The starting design was a nanobody set against a bacterial HipA N-terminal subdomain 1 domain-containing protein, with all three CDRs and part of the framework touching the target.

Target sequence: MKLLEEITTFPEGPRLTLERQYGIGSAEAFYENAVRRPDGIQQALGIDQAELDRLQRTVEGYLAPDFVERCRQPVVRRPRGALSPSDYPLRRKAQASASSP

Starting nanobody: QVQLVETGGGLVQPGGSLRLSCTASGFTIEFADLTWYRQAPGKQRELVAVIRGADDETNYTDSVRGRFTISRDNTKNMVYLQMNSLKPEDTAVYYCNVFYRDSWGQGTQVTVSS

The predicted pose of the binder on its target:
């Protein structure tokens, strides 16, 4: 799991909008939404597809290759797996006050 | 101000059902990964259920799989946890959250007892 705030090349304006207005703080959550719901993300950020493509490329280097490949495939029945707390950490690393806009 | 407020808890007999609600304000839940946690007395808070923003896929901890259902209503900005076939081990304070938040609401108490 990679936080958007840890990706210094990700623009601050879009990051703060995603975090504060839409509750998106991870590169994984951003990437999944950008791939599966591009029109919604474009509308949320006030950007076009070209800028969305640039943001997606910015985060891809921080994502596991298998994750990126799964996101690019159509949604199909996923294998059942145990819910792992490590996939949704409360505090993955020492973060200061990310809870308010 | 971002807030998540849990409601719907109560006292219920084993085998009973409850529906928990979580009202979000100050942000839009449509794209967010949303979670339910619970904390029993003397235990660590544990992740119970998740619903993903991108595709509405759900997952559950093994002890509740098949009994609990997480859902959401984006038009009401609400998250739900339908809890069926409740057991005394489900007794806890239940919290909703958005991924990686470091603050918690008051939660809602669920007590399963004869």

The structures and binding effects described here were all model predictions, and experiments might show something different. Residues are numbered sequentially along each chain, without an antibody numbering scheme.

CDR1 lay along target Gln21 to Gly23, with its Phe31 nestled among target Tyr22, Ile24 and Ile41 and its Glu30 paired with target Arg37. CDR2 covered target Glu32, Asn33 and Arg36, while CDR3 reached target Gly25, Ser26 and Tyr88. The framework leaned on target Leu83, Tyr88 and Leu90. Each variant was built on the best design so far, called the template.

## Variant 1: positions 27 and 99

With Phe27Asp in CDR1 and Phe99Trp in CDR3, predicted affinity fell sharply. Phe27 had rested on target Gln21, and Phe99 among target Met1, Ser26, Tyr88 and Pro89. The variant could not be placed reliably, so either the swap of a ring for a charge or the extra bulk could have been responsible.

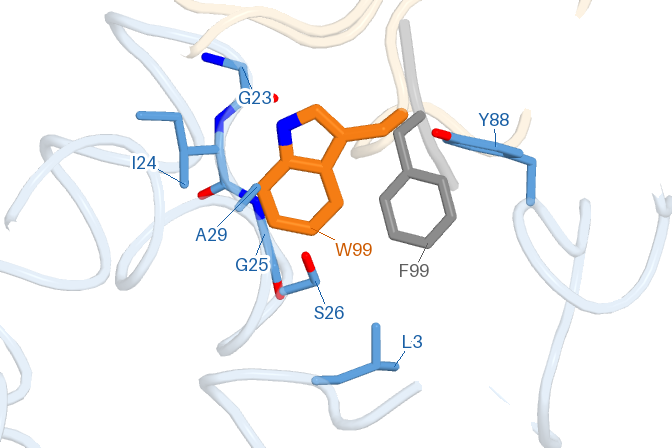
Phe99Trp overlaid on the template's pose near target Gly25, Ser26 and Tyr88, with the old side chain gray, the new one orange and target residues blue. Dashes in these pictures mark polar contacts in a single prediction; the text goes by what most predictions agree on, which may be fewer bonds.

## Variant 2: positions 99 and 100

Phe99Leu and Tyr100Lys, both in CDR3, were expected to hurt badly. Leucine only grazed target Ser26 and Asp87, giving up the phenylalanine's packing, and lysine lay against target Leu3 whereas tyrosine had covered Gly25. Removing both rings probably left the loop too little contact surface.

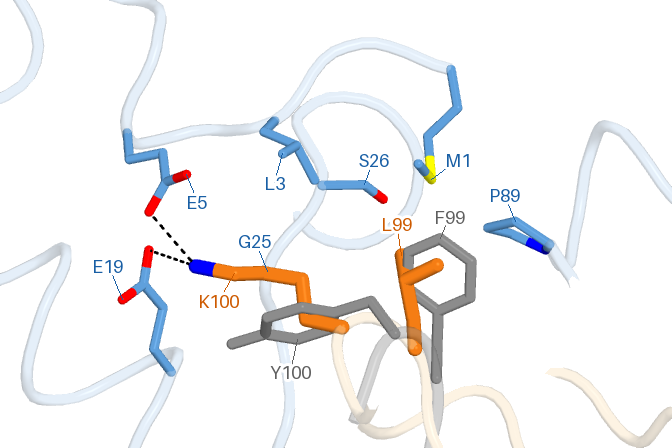
Phe99Leu and Tyr100Lys near target Met1, Leu3, Gly25 and Ser26.

## Variant 3: positions 33 and 100

Asp33Asn in CDR1 and Tyr100Trp in CDR3 gave what was expected to be a stronger binder, and this became the template. Asparagine removed a negative charge from beside target Glu32, touching it only lightly. The larger indole spread from target Gly25 across Glu19, Gly23 and Ile24 and hydrogen-bonded to the Gly23 backbone, while the tryptophan's own backbone bonded to target Arg91. Both reduced repulsion and broader packing plausibly contributed.

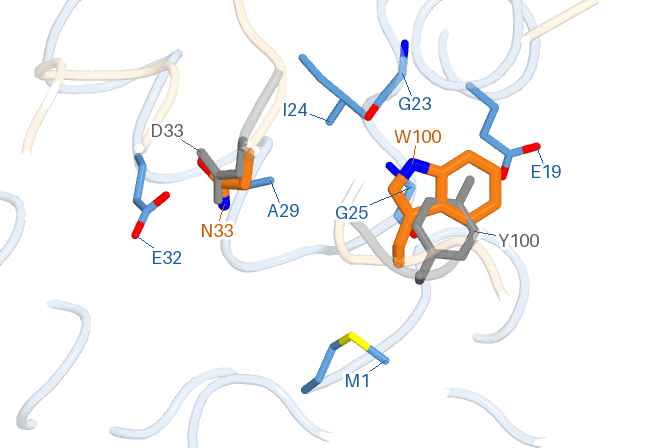
Asp33Asn and Tyr100Trp with target Glu19, Gly23, Gly25 and Glu32.

## Variant 4: positions 53 and 102

Predicted affinity dropped steeply with Gly53Asp in CDR2 and Asp102Ala in CDR3. The Gly53 backbone had hydrogen-bonded to target Arg37, whereas Asp102 had merely brushed target Arg91 and Lys93. No dependable pose emerged, but the more closely engaged glycine seemed the likelier sensitive spot.

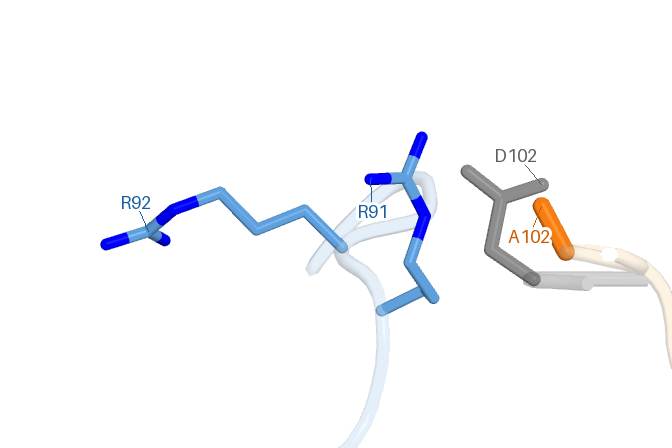
Asp102Ala overlaid on the template's pose beside target Arg91 and Arg92.

## Variant 5: positions 30 and 54

Glu30Lys in CDR1 with Ala54Gly in CDR2 was expected to make a much weaker binder. Glu30 had formed a salt bridge with target Arg37, and Ala54 had fitted against target Glu32, Asn33 and Arg36. Lysine would face a like charge and glycine would lose the methyl contact, although the variant's placement was too uncertain to confirm either effect.

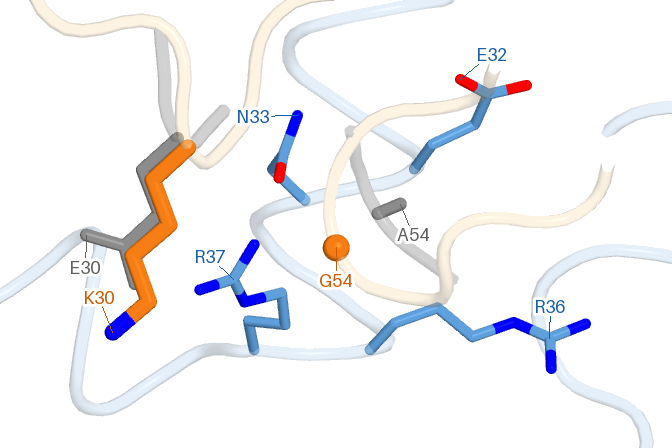
Glu30Lys and Ala54Gly overlaid on the template's pose near target Glu32, Asn33, Arg36 and Arg37.

## Variant 6: positions 54 and 100

Combining Ala54Gly with the reversion Trp100Tyr lowered predicted affinity greatly. No clear binding arrangement was found. Presumably the smaller ring surrendered some coverage of target Glu19, Gly23 and Ile24, while glycine loosened CDR2 against the target helix.

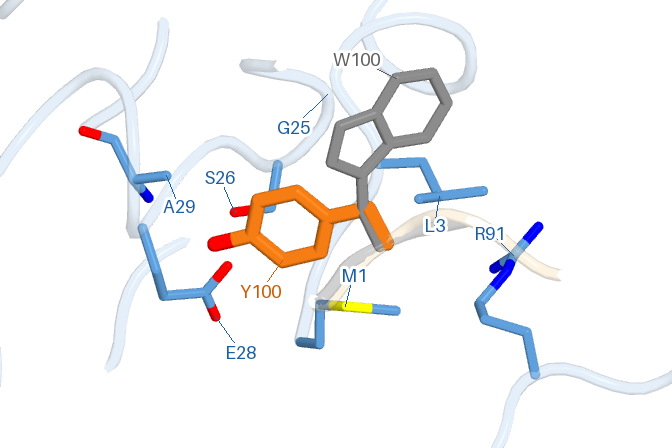
Trp100Tyr overlaid on the template's pose near target Gly25, Ser26 and Arg91.

## Variant 7: positions 53 and 102

Gly53Ser and Asp102Lys were expected to hurt severely. The new contacts could not be established. Lysine would bring positive charge near target Arg91 and Lys93, and even a small serine might disturb the backbone shape through which Gly53 reached target Arg37, since glycine adopts angles that other residues resist.

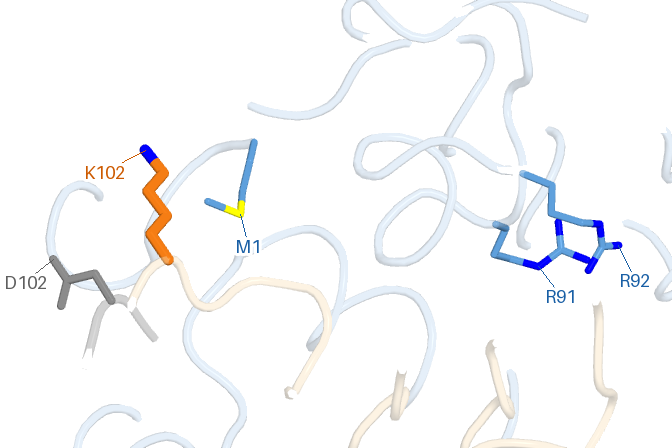
Asp102Lys with target Met1, Arg91 and Arg92.

## Variant 8: positions 30 and 54

For Glu30Arg with Ala54Ile, predicted affinity fell a long way. The pose shifted, and the salt bridge to target Arg37 gave way to two arginines side by side. Isoleucine kept the alanine's neighbours and added contact with target Arg37, but this apparently could not offset the repulsion, or its bulk was itself a burden.

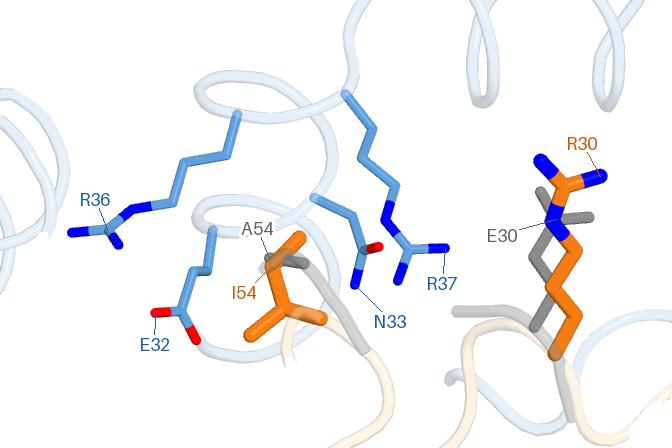
Glu30Arg and Ala54Ile against target Glu32, Asn33, Arg36 and Arg37.

## Variant 9: positions 52 and 59

Arg52His and Asn59Leu, both in CDR2, left predicted affinity about level, and the template was kept. Histidine lost the salt bridge to target Glu32 but hydrogen-bonded to target Tyr88 and removed a like charge near target Arg78, which now paired with binder Asp55. Leucine traded a hydrogen bond to the target Ala82 backbone for contact with Tyr88. Gains and losses seemed to cancel.

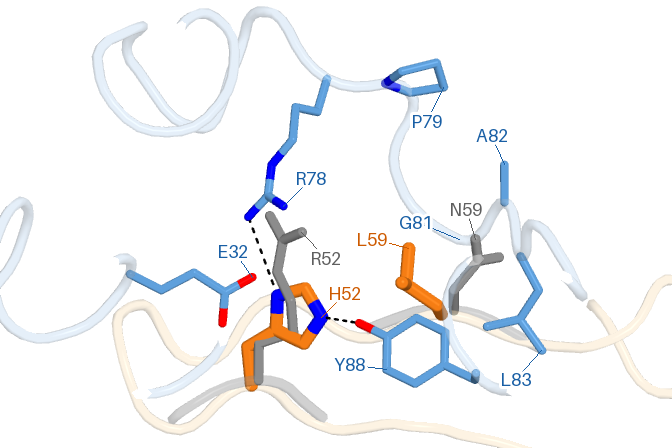
Arg52His and Asn59Leu among target Glu32, Arg78, Ala82, Leu83 and Tyr88.

## Variant 10: positions 32 and 54

The variant carrying Ala32Arg in CDR1 and Ala54Thr in CDR2 was expected to be a far weaker binder. Both alanines had sat directly against the target, Ala32 at Gly23 and Ala54 on the helix bearing Glu32. Larger side chains may not have fitted, though without a trustworthy pose this remained an inference.

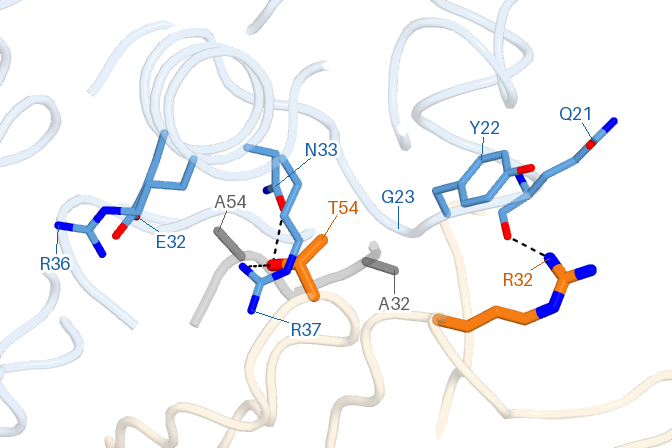
Ala32Arg and Ala54Thr near target Gly23, Glu32, Asn33 and Arg36.

## Variant 11: positions 27 and 101

Predicted affinity fell with Phe27Tyr in CDR1 and Arg101Tyr in CDR3. Tyr27 kept contact with target Gln21 but lost Gly23, and Tyr101 hydrogen-bonded to the target Arg20 backbone, whereas arginine had only skimmed target Arg91. Binder Trp100 gained packing against Arg91 but lost target Ile24 and its bond to Gly23, which may have outweighed the gains.

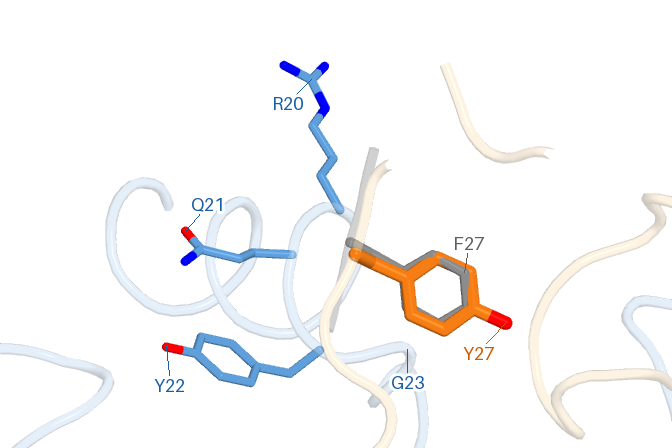
Phe27Tyr beside target Arg20, Gln21, Tyr22 and Gly23.

## Variant 12: positions 31 and 54

Phe31Tyr in CDR1, together with Ala54Gly, was expected to hurt greatly. Phe31 had filled a pocket lined by target Tyr22, Ile24, Asn33, Arg37, Gly40 and Ile41. With no credible pose, the added hydroxyl could not be judged, but Ala54Gly had now accompanied the same loss of placement with three different partners.

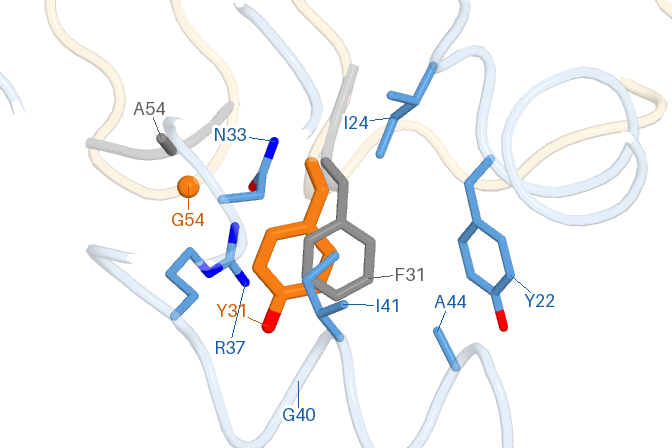
Phe31Tyr and Ala54Gly overlaid on the template's pose near target Tyr22, Ile24, Asn33 and Arg37.

## Variant 13: positions 99 and 101

With Phe99Leu and Arg101His in CDR3, predicted affinity rose, and both substitutions entered the template. Leucine kept target Met1 and Asp87 while releasing Tyr88 and Pro89, and histidine made no lasting contact. The pose shifted, so that binder Arg52 formed a salt bridge with target Asp87, and binder Asp55 another with target Arg36. The benefit may therefore have been indirect. Phe99Leu had fared poorly in variant 2, but there its neighbour at position 100 was lysine rather than tryptophan.

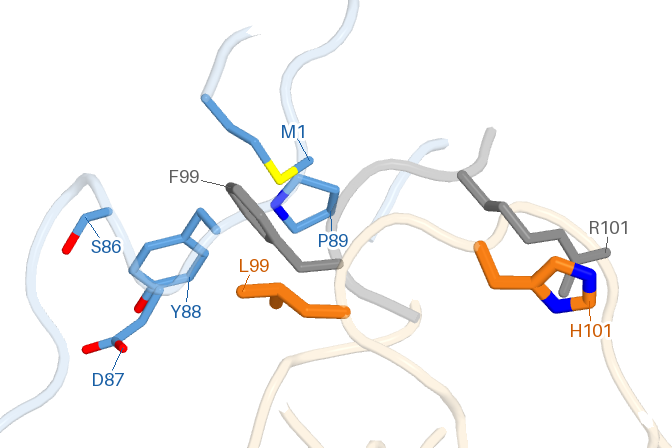
Phe99Leu and Arg101His with target Met1, Asp87, Tyr88 and Pro89.

## Variant 14: positions 26 and 27

Gly26Pro and Phe27Ser in CDR1 were expected to yield a much weaker binder. Proline lost the glycine's faint contact with target Arg20, and serine reached target Gln21 but no longer Gly23. The nanobody moved, and its Arg52 left target Asp87 and came near the like charge of target Arg36. A stiffer loop lacking its ring may have seated the binder less well.

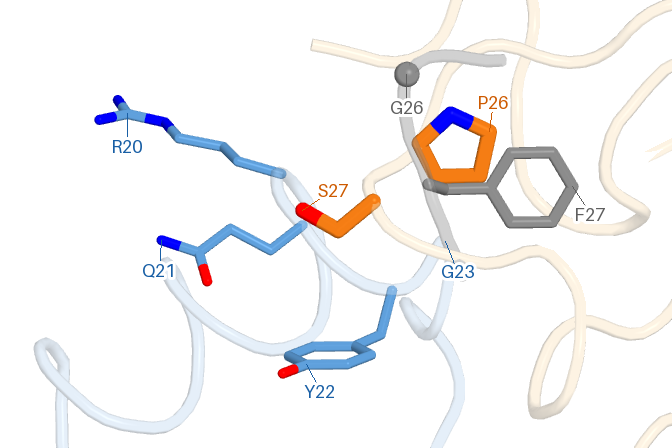
Gly26Pro and Phe27Ser beside target Arg20, Gln21 and Gly23.

## Variant 15: positions 31 and 59

Phe31Val with Asn59Leu lowered predicted affinity. Valine touched the same pocket residues but lost the backbone hydrogen bond to target Asn33, and leucine gave up a hydrogen bond to target Asp87. In the shifted pose, CDR1 gained contacts with target Tyr22, while binder Phe27 lost its packing and Thr28 its backbone bond to target Gln21. The loop may have moved to let the shorter valine reach the pocket.

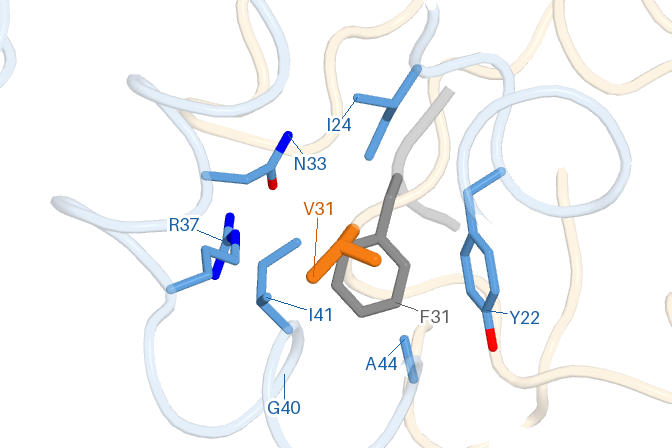
Phe31Val among target Tyr22, Ile24, Asn33, Arg37 and Ile41.

## Variant 16: positions 27 and 56

A large fall in predicted affinity followed Phe27Asp in CDR1 and Asp56Gly in CDR2. Phe27 had covered target Gln21 and Gly23, while Asp56 had no persistent partner on the target. As in variant 1, no reliable pose was obtained, which cast suspicion on the shared Phe27Asp, though glycine could also have loosened CDR2.

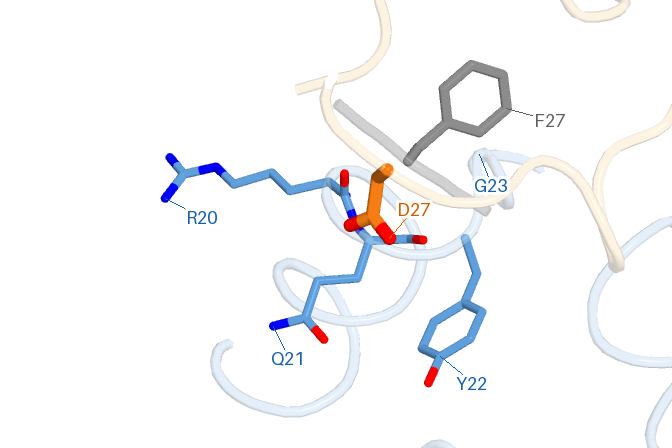
Phe27Asp overlaid on the template's pose near target Gln21, Tyr22 and Gly23.

## Variant 17: positions 54 and 55

Ala54Trp and Asp55Tyr in CDR2 were expected to hurt a great deal. Tryptophan hydrogen-bonded to target Glu32 and extended to Arg37 and Val75, but tyrosine, left touching only Val75, forfeited the salt bridge to target Arg36. Binder Arg52 also lost its pairing with target Asp87. Added aromatic surface seemed a poor exchange for charge pairing on this polar patch.

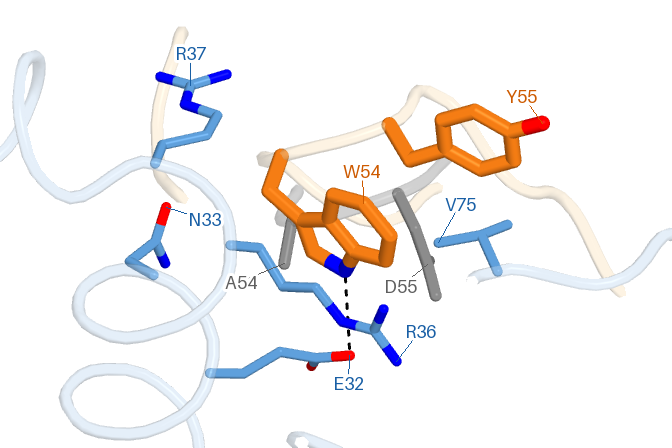
Ala54Trp and Asp55Tyr against target Glu32, Arg36, Arg37 and Val75.

## Variant 18: positions 31 and 52

Phe31Tyr and Arg52Lys were expected to help, and both were carried forward. Tyrosine held the pocket and the backbone bond to target Asn33, though it no longer touched Ile41. Lysine kept the salt bridge to target Glu32 and exchanged the one to Asp87 for contact with target Tyr88, which binder Val50 also regained as the pose shifted. With several contacts lost as well, the structure did not clearly explain the gain. Still, the tolerance of Tyr31 here pointed to Ala54Gly as the likelier problem in variant 12.

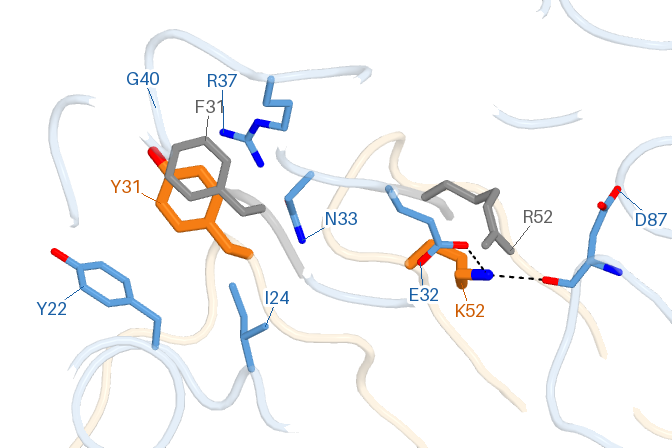
Phe31Tyr and Arg52Lys with target Tyr22, Ile24, Glu32, Asn33 and Asp87.

## The final design and what the target wants

Variant 18 was the best overall and was expected to be a much stronger binder than the start, with a confidently modelled interface. It carried Phe31Tyr, Asp33Asn, Arg52Lys, Phe99Leu, Tyr100Trp and Arg101His.

Final nanobody: QVQLVETGGGLVQPGGSLRLSCTASGFTIEYANLTWYRQAPGKQRELVAVIKGADDETNYTDSVRGRFTISRDNTKNMVYLQMNSLKPEDTAVYYCNVLWHDSWGQGTQVTVSS

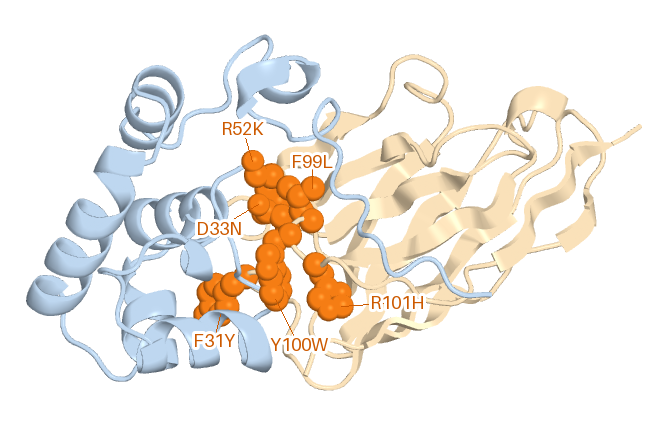
The final complex, with the target pale blue, the binder pale orange and side chains that differ from the start as orange spheres.

Because substitutions came in pairs, preferences at single positions remained inferences. The predictions favored aromatic binder residues around the target stretch from Glu19 to Gly25, where glycines leave backbone open to flat rings. These were phenylalanine at 27, tyrosine or phenylalanine in the pocket at 31, and tryptophan at 100. Alongside that tryptophan, position 99 did not need a ring.

Against the charged target stretch from Glu32 to Arg37, the predictions favored complementary partners: binder Glu30 for target Arg37, binder Asp55 for target Arg36, and binder Lys52 with a neutral Asn33 for target Glu32. They also favored keeping the binder's small Ala32, Gly53 and Ala54 where the surfaces came closest. The changes to avoid were a positive charge at binder position 30, a small or acidic residue at 27, a side chain at 53, and either removing or enlarging the methyl group at 54.